# An antibody Fv against a streptococcal DUF2969 protein

The target was a DUF2969 domain-containing protein from Streptococcus, and the binder was an antibody Fv.

Target sequence: MSKKDKKITVEIVEGKVNLSNSEVNGFQLKIGRKVIGSIVEMDEKFAVVQNNDVLSFHKSMDLAVSNIIEKYNLNH

Starting design: VH: QVQLLQSGAELVRPGSSVKISCKASGYTFTDYKMHWVKQRPGQGLEWIGQIDPEDGETHYNGNFRDKATLTADKSSSTAYMHLSSLTSEDSAVYFCARLVTGLDADDYWGQGTLVTVSA VL: DIQMTQSPASLSVSVGETVTITCRASENIYMFLIWYQQKQGKSPQLLVYATDKLADGVPSRFSGSGSGTQYSLKINSLQSEDFGSYYCQHNLGYRRTFGAGTKLEIK

The two are predicted to dock like this:
């Protein structure tokens, strides 16, 4: 765990998300300045997006957020 | 082990000020934010604010912006809260705490400092 | 600031009963919800973080649940050591807000 991560404050902000070489409206989960995951609502689902690609779909915003947090905790 | 040791009880007059200390040990002081919480006798918990001891950045509950000032001294691993223009509404126990972030489970509280404002 | 509305304010129950305490947030807090227990004269103690994750040493009779703006703490088969005050708190973003608290008393 890096020293920066010990001061964790999670924010969820609206913003542009890169998906399929386009910018779309969505949400970013942030710790400080670091974006740890992005979410785009499409077809009544919530897509977790990384590096221009959809990684997973979730039925609610809460589940998408939880997915990003769990992946972050596993890798840190 | 992590310990947060607060300064002793204060008996003060209305209109004065008080400065409460919170000495941290058992961890790297500048790696974690320090929070402050108010509890009036027989009442609930009220979050006052937080400070990042590394750079002094603060965030306050709006109800406390003109009441509390948070500072930290890196060399002594001590956080401070200054309360100004004291009234009877400020009579309370004040806690410092290193609070869980929602990404980990670490939670540590000081023992509390009683402040009594009496004419 | 996100407001937390906690209920009930107090509850008188017997050992062995099941208790549910609720908190409502004024806006979505995305499961960034914490529960504290406080005994009189003591500092608060963490029970639950991230809505449903028990802190170390907390008995399994405690459980948290919820999503969006609605959250609950459930105590199954209440024990005598469980009475005291309970507080929810959100920790989404830089500011935190406590609920007003629930005082749990033995009937």
């Amino acid at each position: 765990m890096s020293k920066k991560d010990k001061k964790i404050t999670v924010e969820i902000v609206e913003g542009k998300v890169n998906l399929s070489n386009s910018e779309v409206n969505g949400f970013q989960l942030k710790i400080g300045r670091k974006v740890i995951g992005s979410i785009v609502e499409m077809d009544e689902k919530f897509a977790v997006v990384q590096n221009n690609d959809v990684l997973s779909f979730h039925k609610s915003m809460d589940l998408a957020v939880s997915n990003i947090i769990e992946k972050y905790n596993l890798n840190h | 082990q992590v310990q947060l040791l607060q300064s002793g009880a204060e008996l003060v007059r209305p209109g004065s000020s008080v400065k409460i200390s919170c000495k941290a040990s058992g961890y790297t002081f500048t790696d974690y934010k320090m929070h402050w919480v108010k509890q009036r006798p027989g009442q609930g918990l009220e979050w006052i604010g937080q400070i990042d001891p590394e750079d002094g950045e603060t965030h306050y509950n709006g109800n406390f912006r003109d009441k509390a000032t948070l500072t930290a001294d890196k060399s002594s691993s001590t956080a401070y809260m200054h309360l100004s223009s004291l009234t009877s509404e400020d009579s309370a126990v004040y806690f410092c705490a290193r609070l869980v972030t929602g990404l980990d489970a670490d939670d540590y509280w000081g023992q509390g400092t009683l402040v009594t404002v009496s004419a | 600031d996100i407001q937390m509305t906690q209920s009930p304010a107090s509850l008188s129950v017997s050992v062995g009963e099941t208790v549910t305490i609720t908190c409502r947030a004024s806006e979505n807090i995305y499961m960034f919800l914490i529960w504290y227990q406080q005994k009189q004269g003591k500092s608060p103690q963490l029970l639950v973080y991230a809505t449903d994750k028990l802190a170390d040493g907390v008995p399994s009779r405690f459980s948290g649940s919820g999503s969006g703006t609605q959250y609950s703490l459930k105590i199954n088969s209440l024990q005598s050591e469980d009475f005291g005050s309970y507080y929810c708190q959100h920790n989404l973003g830089y500011r935190r807000t406590f609920g007003a608290g629930t005082k749990l008393e033995i009937k």

All structures and outcomes here came from computational prediction, and real binding may differ. Numbering is sequential along each chain. Binder residues are marked VH or VL, and unmarked residues belong to the target.

The starting design used VH to hold the target's lysine-rich N-terminal loop, with salt bridges to K6 and K7. CDR-L3 ran beside T9 and the V10–I12 strand, while CDR-L1 and CDR-H3 covered a hydrophobic patch between that strand and the helix bearing M61, V65 and I69. Each mutant was compared with the reference, the best design up to that point, beginning with this one.

## The strand edge and the hydrophobic patch

The first mutant combined VL G93S and VL Y94V. The glycine had made a backbone hydrogen bond with V10, and the tyrosine had rested on T9 and E11. The modelled interaction got weaker, and no reliable pose emerged. Serine may have strained a backbone suited to glycine, while valine offered less surface than the ring.

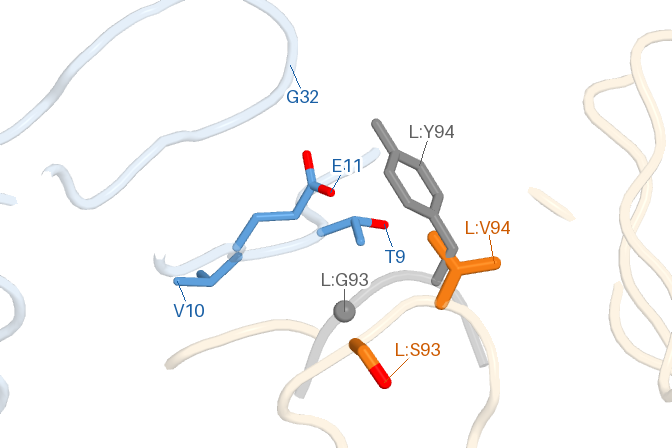
VL G93S and VL Y94V laid onto the reference pose near T9, V10 and E11, with old side chains gray, new ones orange and target residues blue. Only one of the repeated predictions is pictured each time, with dashes for its possible hydrogen bonds; only those that persist from model to model count as bonds in the text.

Next came VH Y32N, VH L103V and VL G93A. The tyrosine had lain against K6, the leucine had touched I8, I69 and Y72, and the glycine had paired with V10. This set was predicted to be harmful, leaving the binder's placement uncertain. Shortening two contacting side chains could have cost packing, and alanine may have disturbed the backbone pairing.

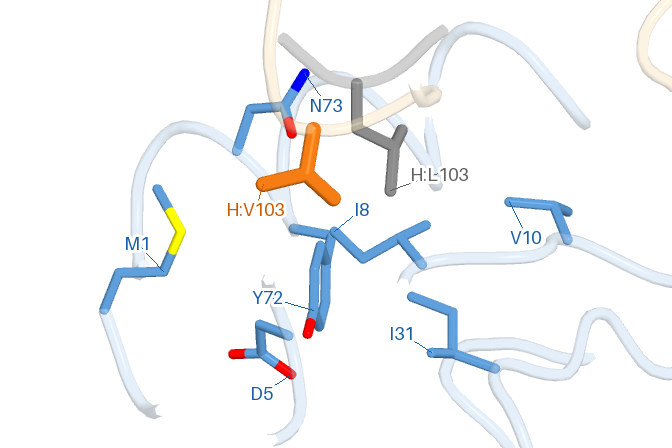
VH L103V overlaid on the reference pose near I8, V10 and Y72.

VH L103M and VL Y94L replaced the leucine against I8, I69 and Y72 and the ring over T9 and E11. The mutant was inferior by the score and had no dependable pose. Both replacements were hydrophobic, so shape may have mattered more than oiliness.

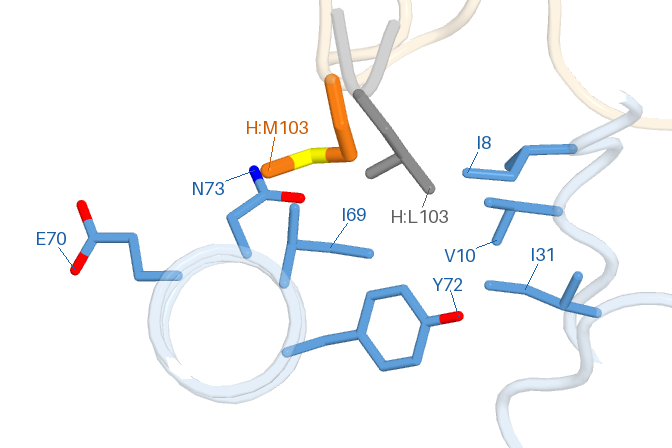
VH L103M overlaid on the reference pose near I8, I69 and Y72.

Another mutant carried VH T101F, VL Y30L and VL M31L. The original residues had touched, in turn, I8; the I12, M61 and V65 cluster; and D62. The combination was predicted to be deleterious, and its contacts could not be trusted. Phenylalanine may have crowded I8, or leucine may have covered the cluster less fully than tyrosine.

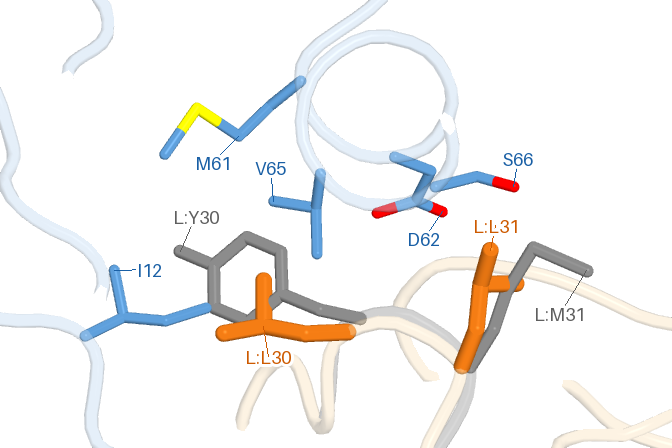
VL Y30L and VL M31L overlaid on the reference pose near I12, M61, D62 and V65.

## The lysine-rich loop and the helix

VH Y32R, VH K33Y and VH T101G altered the ring against K6, a hydrogen bond partner of T9 and a contact with I8, respectively. The predicted interaction weakened, with no convincing arrangement of the complex. An arginine beside K6 might have been repelled, although the three effects could not be separated.

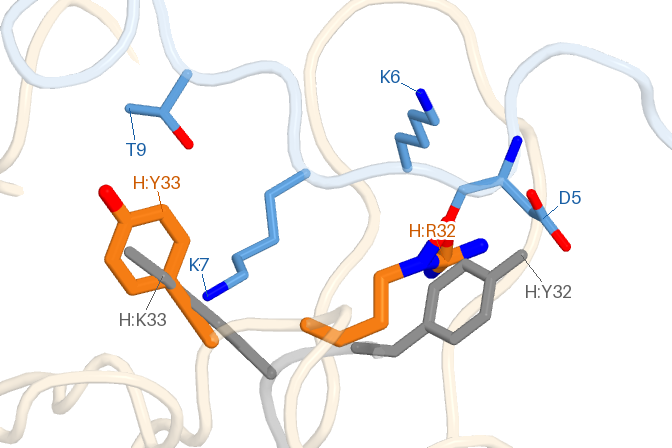
VH Y32R and VH K33Y with D5, K6, K7 and T9.

VH D31M and VH D52W replaced two aspartates. The first had touched K3 and formed a salt bridge with K6, and the second had bridged to K7. The pair was predicted to be harmful, and the docking became uncertain. Neutral side chains cannot offset lysine's charge, which plausibly explained the loss.

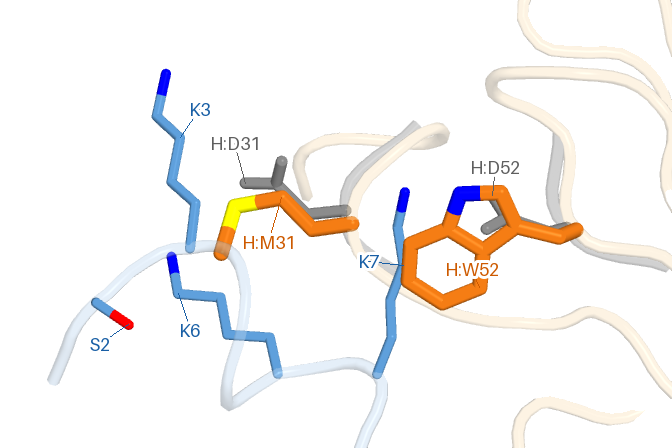
VH D31M and VH D52W overlaid on the reference pose near K3, K6 and K7.

VL Y30L returned alongside VL Y94I, exchanging the tyrosine on I12, M61 and V65 and the one on T9 and E11. By the score this mutant was inferior, again without a credible pose. Branched aliphatic side chains may have been poor substitutes for broad, flat rings.

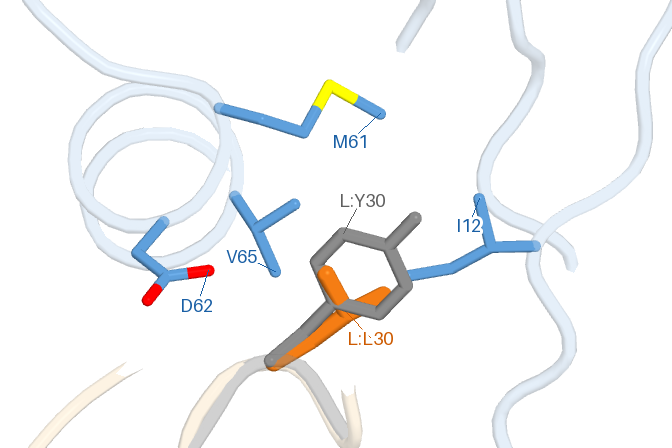
VL Y30L overlaid on the reference pose near I12, M61 and V65.

VH D31L and VH Y32Q changed both residues that had flanked K6, the aspartate also touching K3. The modelled interaction became weaker and the pose unreliable. K6 probably benefited from having an acid for its charged tip and a ring along its carbon chain.

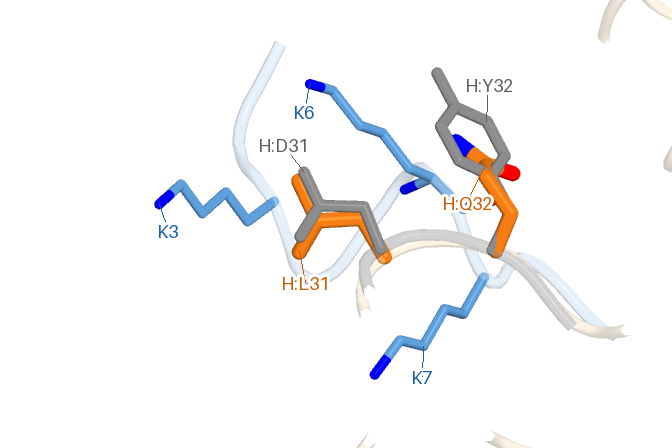
VH D31L and VH Y32Q overlaid on the reference pose near K3, K6 and K7.

VH K33W, VH T101G and VL M31I were then made together. The lysine had hydrogen-bonded to T9, the threonine had leaned on I8, and the methionine had touched D62. The modelled interaction got much stronger, and this mutant became the reference.

VH W33 kept a hydrogen bond to T9 and added packing against K7. VL I31 reached V65 and S66 as well as D62, while VH G101 only grazed I8. Three contacts disappeared: the salt bridge from VH E54 to K7, VL Y30 against V65, and the backbone hydrogen bond from VL G68 to D62. Tryptophan's broad ring and isoleucine's fit on the helix may have outweighed those losses. VH T101G had also appeared in an inferior mutant, so it did not guarantee a gain.

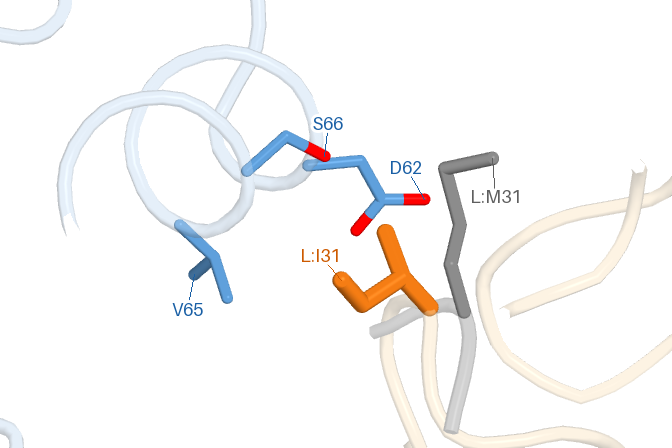
VL M31I beside D62, V65 and S66.

## CDR-H3 and the edges of the site

VH V100Q, VL D52S and VL R96F changed three residues that had no persistent contact with the target. They were predicted to be beneficial and were carried forward. The new side chains made no lasting contact either, though VH L103 gained one with S66. The contacts did not clearly explain the gain, which may have come from a shift in the binder's loops.

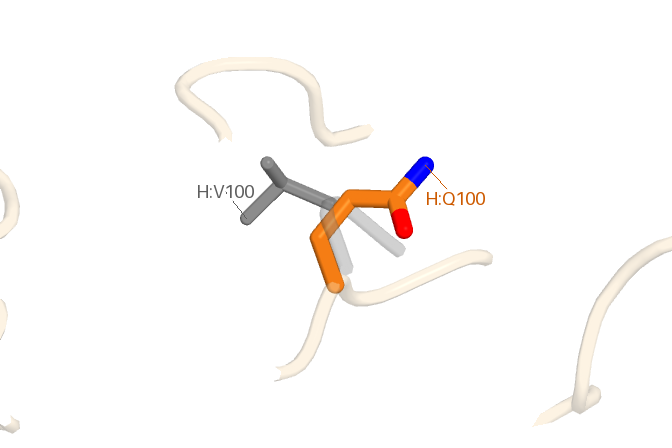
VH V100Q, with no target residue close enough to draw.

VH A105P and VH D107A altered two more CDR-H3 positions that had not steadily touched the target. The result was superior by the score and became the new reference. Neither new residue engaged the target, but VH E57 gained a salt bridge with R33, VL L92 moved from I12 to V10, and VL I31 lost V65. In this design VH Q100 and VH G101 also hydrogen-bonded to the backbone of the target's N-terminal loop. Proline restricts backbone motion and may have helped set the shape of CDR-H3, though it was not tested alone.

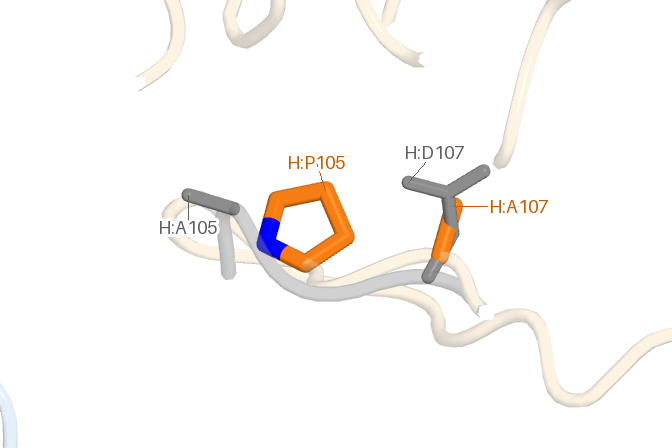
VH A105P and VH D107A, with the old binder laid onto the new pose and no target residue close enough to draw.

## The helix face and the adjoining loops

VL Y30K, VL I31R and VL L92Y replaced a ring on I12 and M61, a light contact with D62 and S66, and a leucine on V10. The set was predicted to be strongly deleterious, and no trustworthy pose remained. Charged side chains probably suited this largely hydrophobic surface poorly, despite the nearby D62, and tyrosine may have been too bulky beside V10.

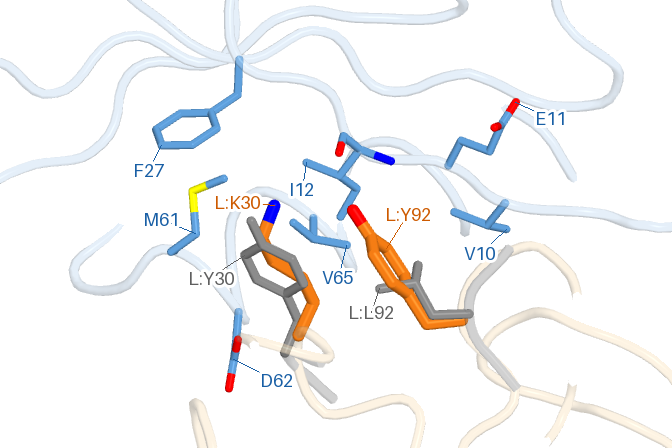
VL Y30K and VL L92Y overlaid on the reference pose near V10, I12 and M61.

The next mutant joined VH Q100L, VH L103M and VL Y94F. The glutamine had packed against I8 and hydrogen-bonded to the backbone of D5 and I8. The leucine had touched S66 and I69, and the tyrosine T9 and E11. The modelled interaction got much weaker.

VH L100 made no steady contact, and the bond from VH G101 to I8 vanished, as did the salt bridge from VH E57 to R33. VH M103 kept its predecessor's contacts and added E70, while VL F94 stayed on T9 and E11. Several earlier contacts returned: VH E54 with K7, VL I31 with V65, and VL L92 with I12 in place of V10. The likeliest cost was the lost hydrogen bonding to the loop, which a leucine side chain cannot supply.

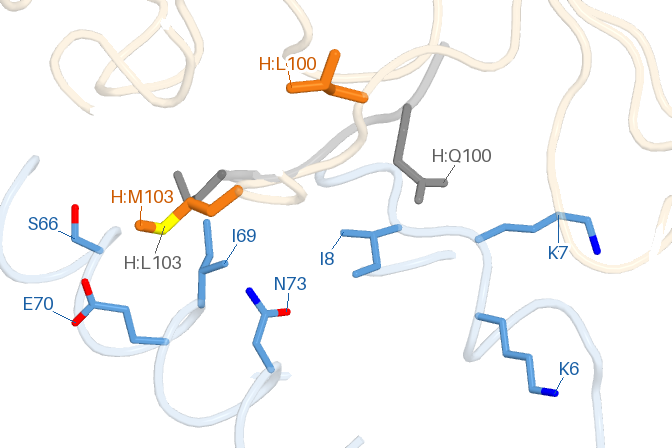
VH Q100L and VH L103M with K7, I8, S66, I69 and E70.

VH Y32F, VH E57F and VL I31N changed the tyrosine on D5 and K6, the glutamate paired with R33, and the isoleucine brushing D62 and S66. This mutant was far inferior by the score, with no reliable placement. Removing the acid opposite R33 was one plausible cause, but the missing hydroxyl or the polar asparagine could also have contributed.

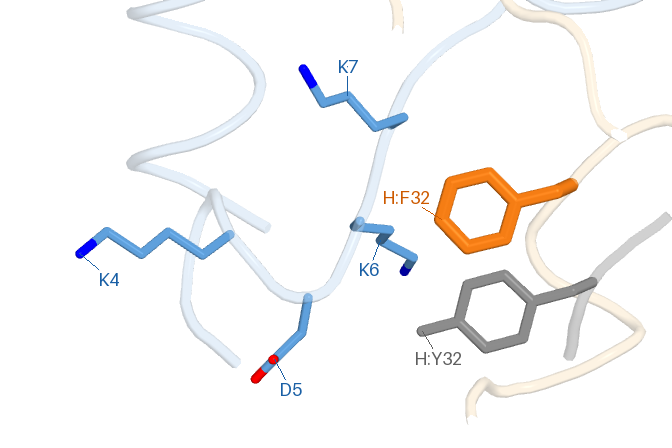
VH Y32F with K4, D5, K6 and K7.

VH G101Y, VH L103M and VL F32W replaced the glycine bonded to the I8 backbone, the leucine on S66 and I69, and the phenylalanine among V10, V65 and I69. Together they were predicted to be very harmful, and the pose was uncertain. The larger rings may have overfilled tight spaces, consistent with the earlier mutant containing VH T101F.

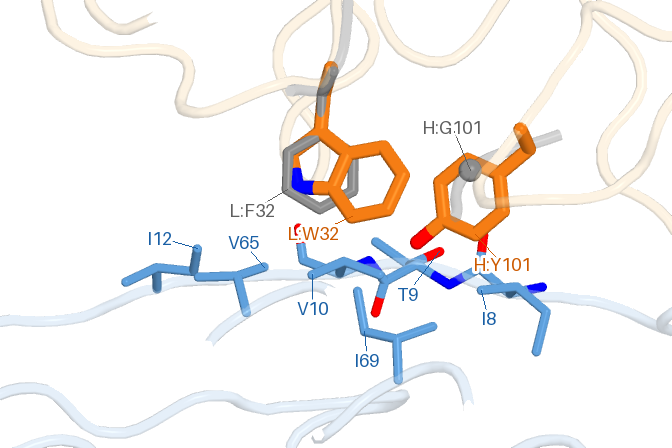
VH G101Y and VL F32W overlaid on the reference pose near I8, V10, V65 and I69.

## What this target wants

The best design carried VH K33W, V100Q, T101G, A105P and D107A with VL M31I, D52S and R96F. It was far superior to the start by the score, and its interface was confidently predicted.

Final design: VH: QVQLLQSGAELVRPGSSVKISCKASGYTFTDYWMHWVKQRPGQGLEWIGQIDPEDGETHYNGNFRDKATLTADKSSSTAYMHLSSLTSEDSAVYFCARLQGGLDPDAYWGQGTLVTVSA VL: DIQMTQSPASLSVSVGETVTITCRASENIYIFLIWYQQKQGKSPQLLVYATSKLADGVPSRFSGSGSGTQYSLKINSLQSEDFGSYYCQHNLGYRFTFGAGTKLEIK

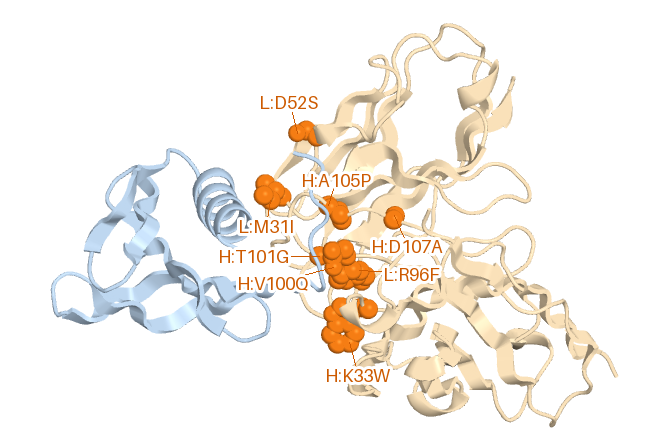
The whole final complex, with the target pale blue, the binder pale orange and side chains that differ from the start as orange spheres.

Because edits always came in groups, preferences at single positions remain inferences. Around the target's basic residues, the predictions favored acids: VH D31 for K6, VH D52 for K7 and VH E57 for R33. They also favored rings along the lysines, from VH Y32 and VH W33. The loop's backbone was best met by a hydrogen-bonding side chain at VH Q100, a small residue at VH G101 and the backbone of VH T30.

Along the strand, the predictions favored VL G93 pairing with V10 and VL Y94 covering T9 and E11. The hydrophobic patch suited the rings of VL Y30 and VL F32 and the leucines VL L92 and VH L103, with VL I31 at its rim. The predictions argued against removing the paired acids, putting charges on that patch, crowding I8 with aromatic residues or replacing the contacting tyrosines.